The target is a DUF4259 domain-containing protein from the bacterium Planctomycetes bacterium Pan216; the chain used here may be only one domain of it. The binder is a minibinder of 85 residues.

Target sequence: MGTWGVENFENDDALDWVLDLEKAKDESVLVEAFDQFEKGDEEDPAGAGDCALAAAEVVAALKGNPPEDCPEEVSTWIKGRPAPPTAIVEQARRVTQQILEKSETRDLWAESEYFDAWQKTIGDLLQRLE

Starting binder sequence: SLSEEEVKRRLYALRDELIAEMKVLMARLKGQGASKKAQKKAFKALLGKYRPEFLAIAAQWPGSRKELMEVVRQIKRAFYDVLDQ

Computed backbone of the complex, before any changes:
Amino acid sequence: MGTWGVENFENDDALDWVLDLEKAKDESVLVEAFDQFEKGDEEDPAGAGDCALAAAEVVAALKGNPPEDCPEEVSTWIKGRPAPPTAIVEQARRVTQQILEKSETRDLWAESEYFDAWQKTIGDLLQRLE
Amino acid sequence: SLSEEEVKRRLYALRDELIAEMKVLMARLKGQGASKKAQKKAFKALLGKYRPEFLAIAAQWPGSRKELMEVVRQIKRAFYDVLDQ
């Protein structure tokens, strides 16, 4: 897994997923990312977590709470779309909380000097999902 | 220290080098009848070969992280455009 920083759009998995988001007609692409994380990804569990966090950021942005440095591609995709259904927000919160507490993504960050910064990033996302 | 323009120039030069190699690889795999899944796997392996140099150049970026990530996203789009052909 390649990473450029601790923010949820600053890793290669998230960057690749944003290209899929751009082509998506509706919010099903978000649910798919959450579902893939929840059912487990045998080949790339950390990558599934990275994509789920990117999808959760899009949910927060749809609620009106984007990250400070929101990618232009995400901002464009959101424009004119309705607020996310409660069920999707609840799923995003559940997945984000699980990634923070117990996940392959967490384990990789826990091995780094950036773990505290990453935890704060995820905590901020959880707050923006309320 | 390098300017934003110089870092961009180096990143785009590396992008172009990778794209050229990627086009040769994709043409060969398509001629062999390789599946889209096999093409994507080989594409990602080639990207992995170049990743350390991309990261080393990007580490010299003097500007905002936001601007760097915009450049990185444009480079990734160019790669996926080749894959989708």

The site on the target combines a greasy patch with a great deal of negative charge. Its loops supply M1, G2, T3, W4, G5, V6, F9, E10, E43, D69 and P71; its helices supply D12, D13, L15, D16, L19, D20, E22, K23 and E73. W4 is the large aromatic residue of the patch, with L15 and L19 nearby, and K23 is the one basic residue in an otherwise acidic neighborhood.

The starting binder meets this site with its helices 2 and 3. Binder residues L55, A58, M69 and V72 lie against W4, and R65 hydrogen-bonds to the backbone of W4. Around them, basic side chains pair with target acids: R51 with D12, R65 with E10, R73 with E73, K76 with D12 and D16, and R77 with E22 and E73. Structures and outcomes alike are computed, not measured: each effect comes from comparing the interface scores that a structure prediction model gives to two designs.

### Variant 1: R51→I

R51 sits on helix 2 of the binder, where it lies against the target's D12 and forms a salt bridge with it. The edit replaces this long, positive side chain with a branched, purely hydrophobic one.

Scoring of R51→I against the target places it below the best design so far, a predicted loss of plain size. The starting design stays in place. The model does not settle on a position for I51, so its new contacts can't be read. A likely reason is the lost positive charge, since isoleucine cannot pair with an acid such as D12.

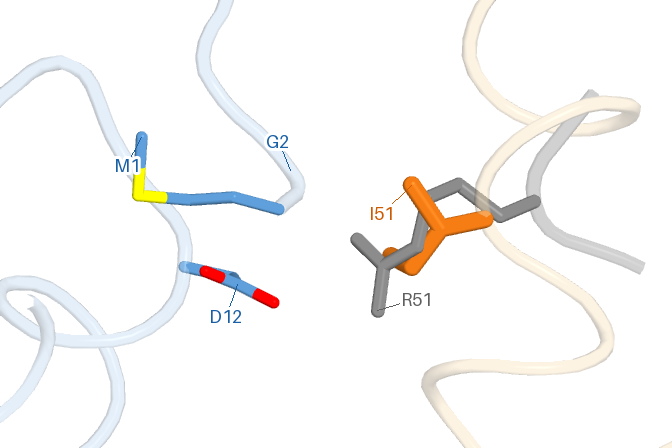
Close-up of the R51→I edit, with the old side chain in gray, the new one in orange and the target's M1, G2 and D12 in blue. Only one of the repeated predictions is pictured each time, with dashes for its possible hydrogen bonds; some don't hold up in repeat predictions, and the text doesn't count them.

### Variant 2: K66→Y

K66, on helix 3, rests against the target's D69, a loop residue. The edit exchanges a flexible, charged side chain for a bulky aromatic one that carries a polar hydroxyl.

In the K66→Y variant, the binder's predicted hold on the target is weaker, and the edit is not kept. Where Y66 would sit is uncertain, so the contacts don't explain the loss. Perhaps the rigid ring is simply harder to accommodate beside D69 than a flexible lysine.

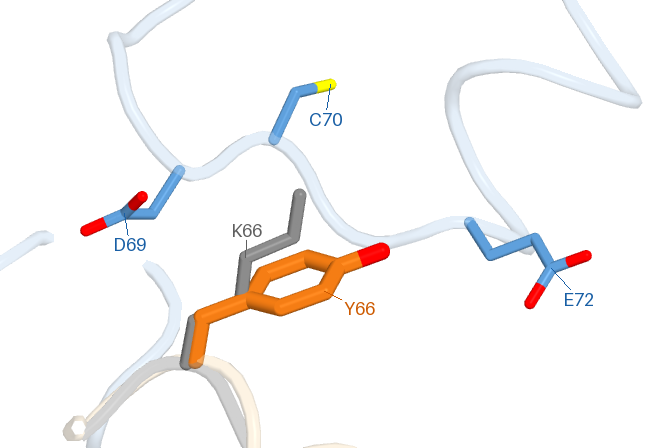
Close-up of K66→Y, laid onto the earlier design's pose, near the target's D69, C70 and E72.

### Variant 3: V72→I with R77→F

Two edits on helix 3 come together. V72 lies against W4 of the target, and isoleucine would add a little more hydrophobic bulk there. R77 lies along L19 and forms salt bridges with E22 and E73; phenylalanine keeps a greasy surface but has no charge.

Under this pair of edits, the interface with the target is expected to become weaker, so neither is carried forward. Neither new side chain has a dependable modelled position. The loss can't be assigned to one edit, though giving up R77's charge between two acids is a plausible contributor.

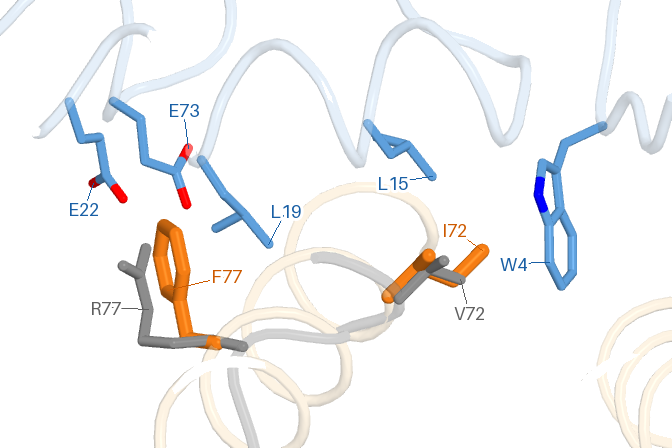
Close-up of V72→I and R77→F, laid onto the earlier design's pose, with the target's W4, L15, L19, E22 and E73.

### Variant 4: V72→Y with K76→L

Again two helix 3 positions change at once. V72 makes its contact with W4, and the edit puts a much larger aromatic residue there. K76 forms salt bridges with D12 and D16 while its chain lies against L15; leucine could still meet L15 but cannot pair with the acids.

Flag this variant as probably looser than the best design so far, which remains the starting design. The model again leaves both new side chains without a reliable placement. Tyrosine's extra size and leucine's missing charge are both possible causes, and the pair doesn't separate them.

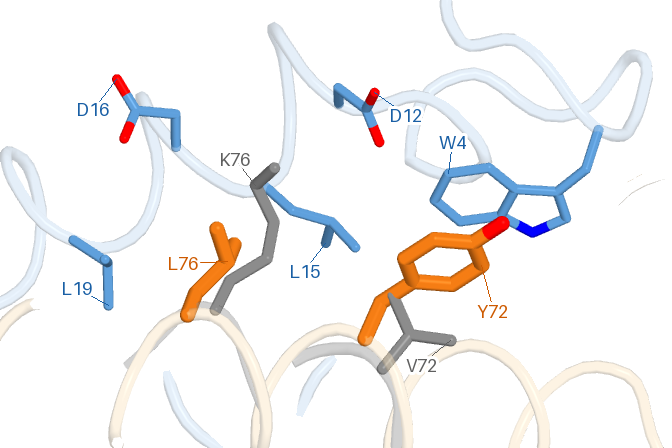
Close-up of V72→Y and K76→L beside the target's W4, D12, L15, D16 and L19.

### Variant 5: Y80→R

Y80 is near the end of helix 3, where its ring lies against the target's D16 and L19. The edit replaces an aromatic residue with a long, positively charged one. The surroundings hold D16 and D20, but also the basic K23.

The interaction made by the Y80→R variant gains a great deal of predicted strength over the best design so far. The edit is carried forward. R80 hydrogen-bonds to the backbone of D16, keeps contact with L19 and forms a salt bridge with D20. Elsewhere, K37 of the binder gains a salt bridge with E43. The likely reason is charge: arginine finds acidic partners here, and these seem to outweigh its closeness to K23.

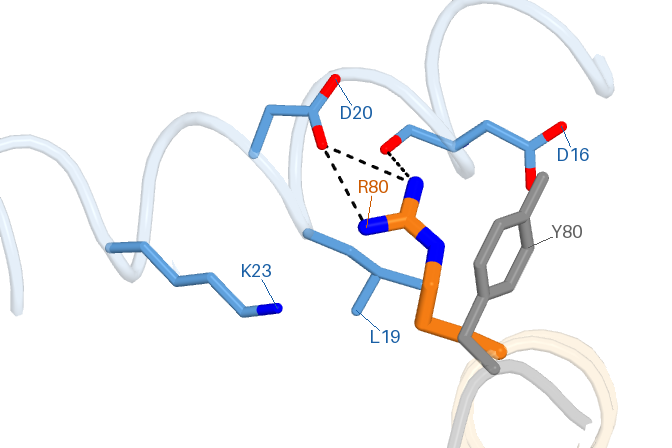
Close-up of Y80→R with the target's D16, L19, D20 and K23.

### Variant 6: A58→L

A58 is a small residue on helix 2, lying directly against W4 of the target. Leucine is also hydrophobic but considerably larger.

Scoring of A58→L against the target places it far below the best design so far, a large predicted loss. The design with R80 stands. L58 has no trustworthy modelled position, so the reason is tentative: the larger side chain may crowd the space that alanine leaves for W4.

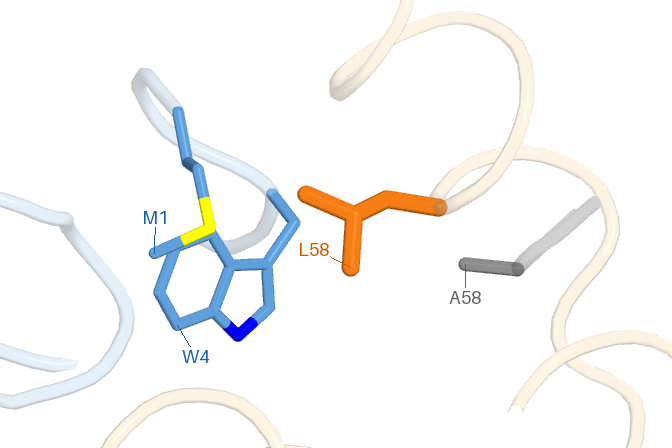
Close-up of A58→L beside the target's M1 and W4.

### Variant 7: R51→Q with R77→K

In the best design so far, R51 touches G2 and forms a salt bridge with D12, while R77 contacts L19 and pairs with E22 and E73. The first edit swaps arginine for a neutral polar residue; the second keeps the positive charge on a different side chain.

In this double variant, the binder's predicted hold on the target is much weaker, and both edits are dropped. Q51 still touches G2 but loses D12, and K77 keeps L19 and E22 but loses E73. Two new salt bridges, R65 with E10 and R80 with D16, don't make up for this, and K76 loses its pairing with D16. The missing charge at position 51 may matter, but the edits were made together and the blame can't be divided.

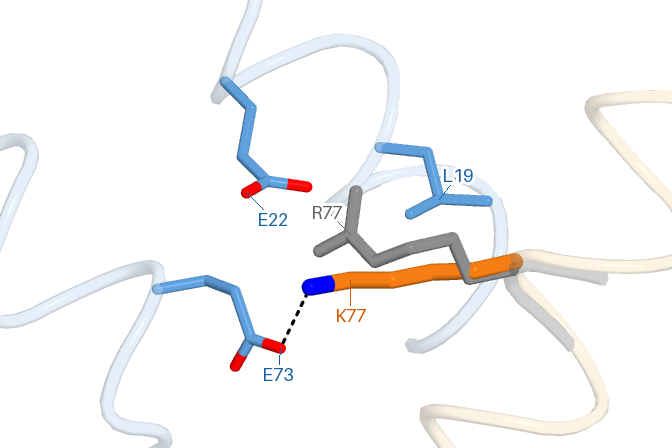
Close-up of R77→K with the target's L19, E22 and E73.

### Variant 8: V72→I

Here the isoleucine edit at V72 is made alone. V72 lies against W4, and the change adds one carbon to a hydrophobic side chain.

Under V72→I, the interface with the target is expected to become neither stronger nor weaker, to within a small margin. The best design so far keeps its valine. I72 makes the same contact with W4, and two such similar hydrophobic residues probably serve about equally well. The result also makes V72→I a less likely source of the earlier double variant's loss, although that pair was tested in a different design.

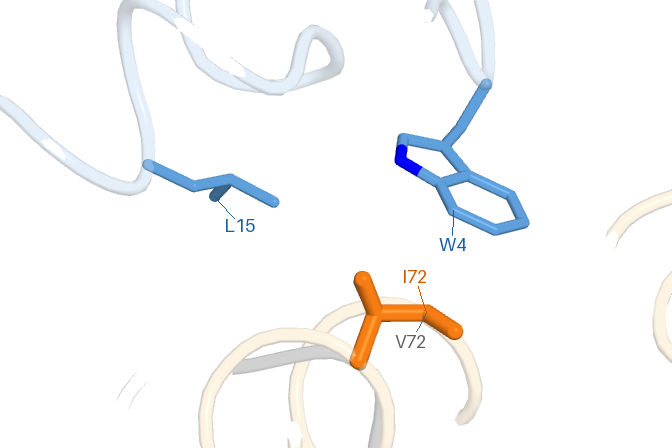
Close-up of V72→I with the target's W4 and L15.

### Variant 9: E67→F

E67 is on helix 3 but makes no steady contact with the target. The edit replaces a negative side chain with a large aromatic one.

Flag E67→F as probably tighter than the best design so far, by a plain margin; F67 is carried forward. F67 itself makes no steady target contact either. The changes appear elsewhere: L47, R51 and F54 now reach W4, while A58 loses W4, K37 loses E43 and R77 loses L19. These contacts don't fully explain the gain. One possible reason is that removing a negative charge suits a binder facing such an acidic surface.

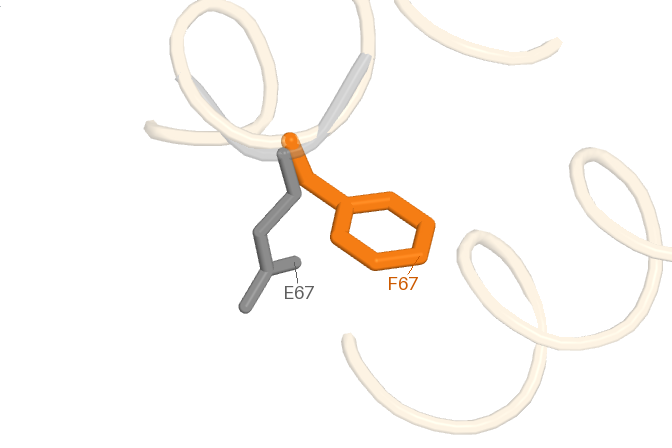
Close-up of E67→F, where no target residue is near enough to be drawn.

### Variant 10: S64→G with K76→W

S64, on helix 3, has no steady contact with the target. K76, farther along the helix, lies against D12, L15 and D16 and forms salt bridges with both acids. One edit removes a small polar side chain; the other trades a flexible positive chain for a broad aromatic one.

The interaction made by this variant gains predicted strength over the best design so far, and both edits are carried forward. W76 still covers D12, L15 and D16 and hydrogen-bonds to D12, while G64 touches nothing on the target. Three helix 2 lysines gain salt bridges: K37 with E43, K40 with D16 and K44 with D13. R65 loses its packing against E10. Tryptophan's large surface probably suits L15, but S64→G came with it, so the gain can't be credited to either edit alone.

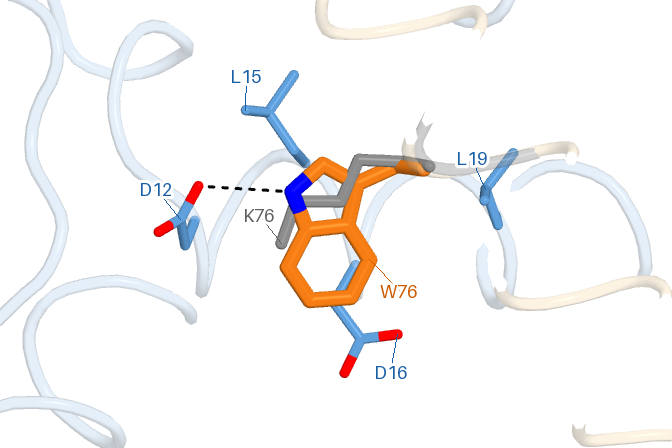
Close-up of K76→W with the target's D12, L15, D16 and L19.

### Variant 11: L55→F

L55, on helix 2, lies against W4. The edit keeps the position hydrophobic but makes it aromatic and larger.

Scoring of L55→F against the target places it roughly level with the best design so far, so the predicted change is negligible and leucine stays. F55 also lies against W4. Two contacts disappear elsewhere, the R65 salt bridge with E10 and V72's touch on L15, without a clear cost. Either hydrophobic residue probably satisfies W4.

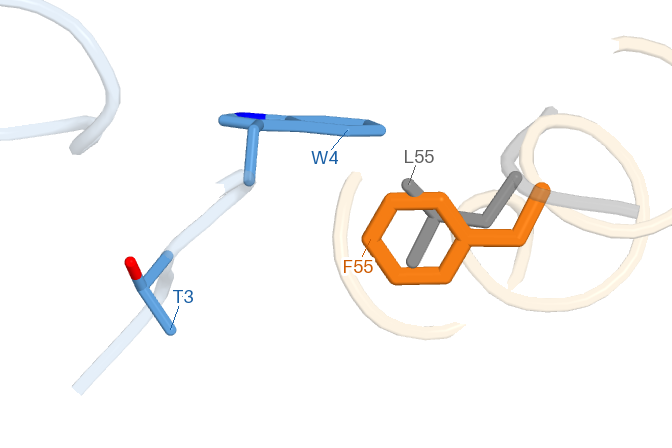
Close-up of L55→F with the target's T3 and W4.

### Variant 12: F54→H

F54 is the neighbor of L55 on helix 2 and also contacts W4. Histidine keeps an aromatic ring but is smaller and more polar.

In the F54→H variant, the binder's predicted hold on the target is about unchanged, and the best design so far keeps F54. H54 still lies against W4, although L68 no longer does. The retained aromatic ring may be why the swap is tolerated.

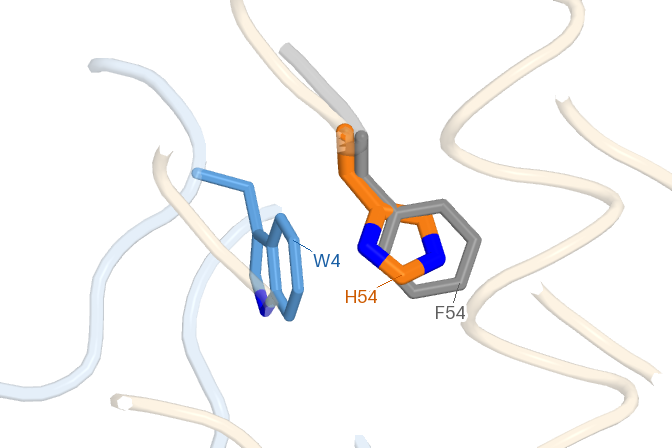
Close-up of F54→H beside the target's W4.

### Variant 13: R73→M

R73, on helix 3, lies against L15 and P71 and forms a salt bridge with E73. Methionine is flexible and hydrophobic, with no charge to offer.

Under R73→M, the interface with the target is expected to become neither clearly stronger nor clearly weaker. The edit is not adopted. M73 gives up the salt bridge and P71 but touches L15, V18, L19 and E73. The added hydrophobic contact probably offsets the lost charge pairing.

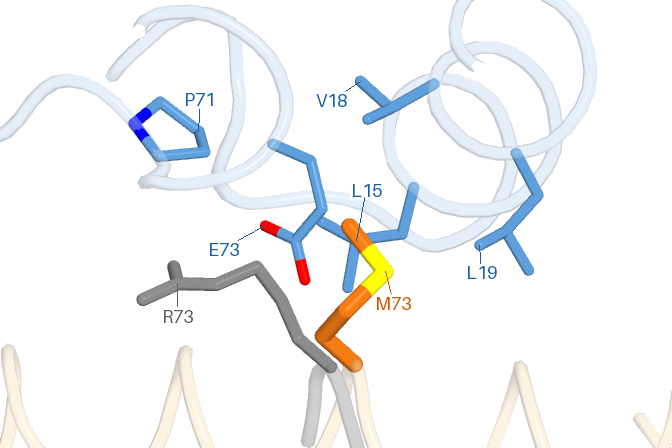
Close-up of R73→M with the target's L15, V18, L19, P71 and E73.

### Variant 14: V72→A

V72 now touches both W4 and L15. Alanine is the smaller hydrophobic choice.

Flag V72→A as probably indistinguishable from the best design so far, which is retained. A72 keeps W4 but loses L15, and R51 loses a hydrogen bond to the backbone of T3. Contact with W4 may be enough at this position, since it survives the loss of bulk.

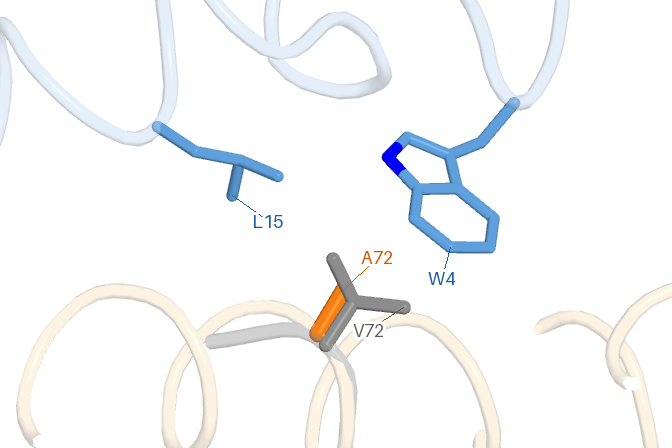
Close-up of V72→A with the target's W4 and L15.

### Variant 15: K66→V

K66 lies against D69 and now also forms a salt bridge with it. The edit substitutes a compact, uncharged hydrophobic residue.

The interaction made by the K66→V variant roughly keeps the predicted strength of the best design so far, and K66 stays. V66 still touches D69 but cannot pair with it. This salt bridge, at the edge of a largely hydrophobic patch, probably contributes little on balance.

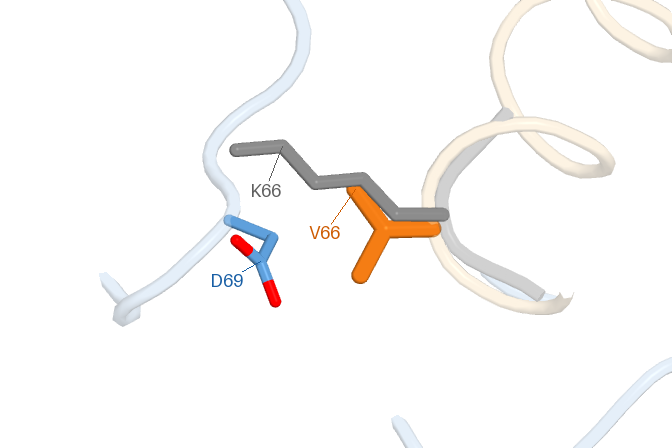
Close-up of K66→V beside the target's D69.

### Variant 16: K37→Y

K37, on helix 2, makes one contact with the target, a salt bridge with E43. Tyrosine removes the positive charge and adds an aromatic ring.

Scoring of K37→Y against the target places it about level with the best design so far, a prediction of no real change. Lysine is kept. Y37 makes no steady contact with the target, so the lone pairing with E43 is probably worth little here.

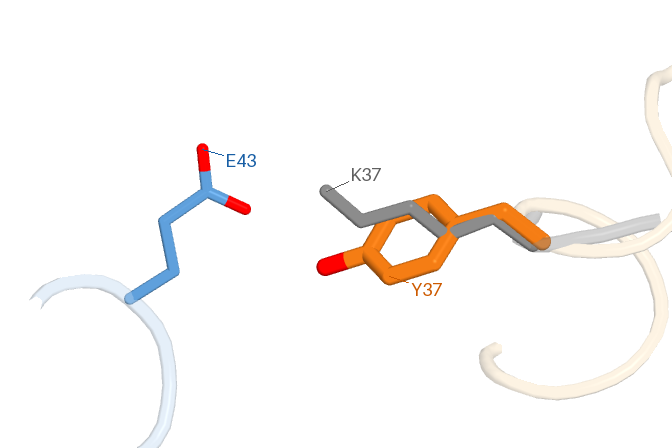
Close-up of K37→Y with the target's E43.

### Variant 17: R51→L with R77→K

R51 now lies against G2 and W4 and hydrogen-bonds to the backbone of T3. R77 forms salt bridges with E22 and E73. One edit makes position 51 hydrophobic; the other keeps position 77 positive.

In this variant, the binder's predicted hold on the target is much weaker, and neither edit is kept. L51 touches G2, T3 and W4, and K77 holds E73 and L19 but loses E22. Around them, L47 and F54 lose W4 and K66 loses D69, despite new contacts from K44 to D12, M69 to F9 and W76 to D16. The lost charge at position 51 is a plausible cause, but this pair cannot isolate it.

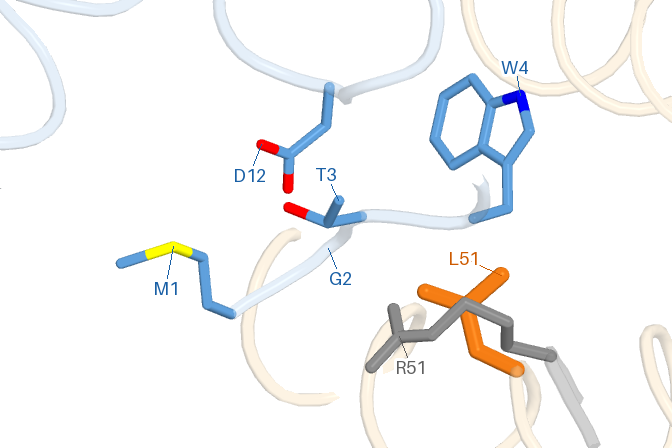
Close-up of R51→L with the target's M1, G2, T3, W4 and D12.

### Variant 18: R51→M with R80→H

R51 makes the same contacts with G2, W4 and T3. R80 hydrogen-bonds to the backbone of D16, pairs with D16 and D20, and lies along L19, with K23 close by. Methionine is long but uncharged; histidine is shorter than arginine and at most weakly basic.

Under these two edits, the interface with the target is expected to become much weaker. The best design so far is unchanged. M51 touches only W4, while H80 hydrogen-bonds to D16 and keeps L19 but loses its pairing with D20. L47, F54 and L68 all leave W4. Both edits reduce positive charge facing an acidic surface, which may be the reason, though their shares are unknown.

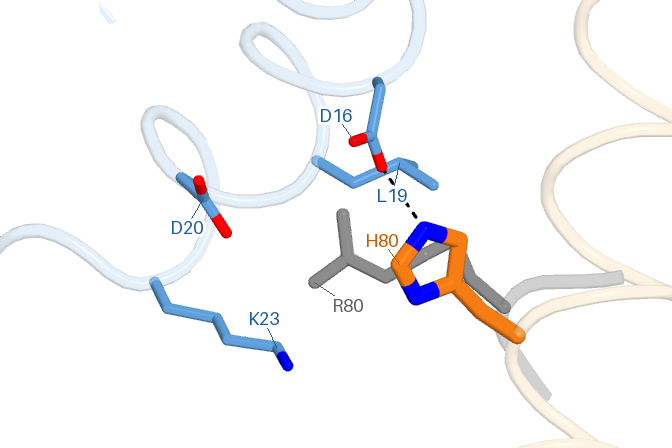
Close-up of R80→H with the target's D16, L19, D20 and K23.

### Variant 19: R51→L

This variant makes the leucine edit at position 51 by itself. The arginine lies against G2 and W4 and hydrogen-bonds to the backbone of T3.

Flag R51→L as probably much looser than the best design so far, which keeps its arginine. L51 still touches G2 and W4, yet L47, F54 and L68 lose W4. K44 gains D12, M69 gains F9 and W76 gains a hydrogen bond to D16, without rescuing the prediction. Because L51 retains direct contacts, the missing positive charge is the likelier problem. In this design, the leucine edit alone is enough for a large predicted loss.

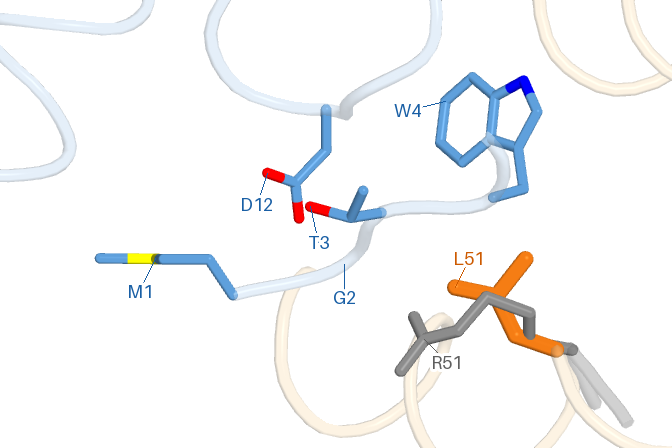
Close-up of R51→L alone, with the target's M1, G2, T3, W4 and D12.

### The final design and what the target wants

The overall best is the starting design with four edits: Y80→R, E67→F, S64→G and K76→W. It is predicted to bind far better than the start, and its modelled interface is confident.

Final binder sequence: SLSEEEVKRRLYALRDELIAEMKVLMARLKGQGASKKAQKKAFKALLGKYRPEFLAIAAQWPGGRKFLMEVVRQIWRAFRDVLDQ

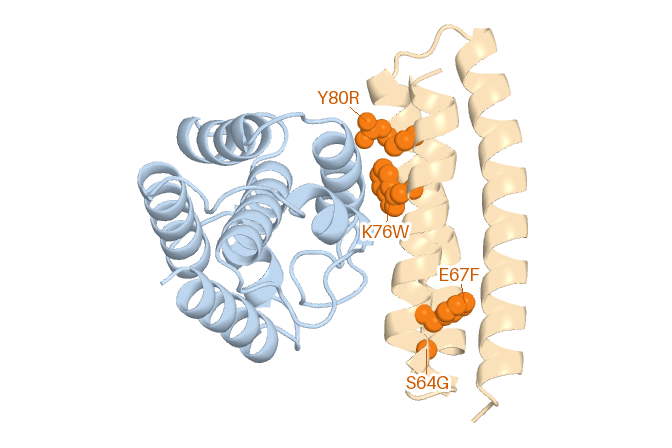
The whole final complex, with the target in pale blue, the binder in pale orange and the side chains that differ from the start as orange spheres.

The predictions favor a binder that covers W4 with hydrophobic side chains and surrounds it with well-placed positive charge. Position 51 is the clearest requirement: it wants arginine. Isoleucine and leucine each lose when tried alone, and glutamine and methionine appear only in losing pairs. Position 80 also favors arginine, which reaches D16, D20 and L19 and far outscores tyrosine; histidine there was tried only alongside a harmful kind of change at R51.

Around W4, shape matters unevenly. Position 58 should stay small, because leucine brings a large predicted loss. Positions 54, 55 and 72 are more forgiving: histidine at 54, phenylalanine at 55, and isoleucine or alanine at 72 all come out about level. Tyrosine at 72 was tested only in a losing pair. At position 76, tryptophan beside D12, L15 and D16 looks favorable, with the doubt that S64→G arrived with it. Replacing E67 helps without any direct contact from the new residue, a reminder that a position away from the interface can still matter.

Not every salt bridge earns its place. Losing the charge at 37, 66 or 73 costs little in the later designs, though tyrosine at 66 did worse in the starting one. Arginine at 77 is best kept, since its replacements appear only in losing pairs, but its own worth remains unproven. What to avoid, then, is neutralizing R51, adding bulk at A58, and assuming that every charged pair matters equally.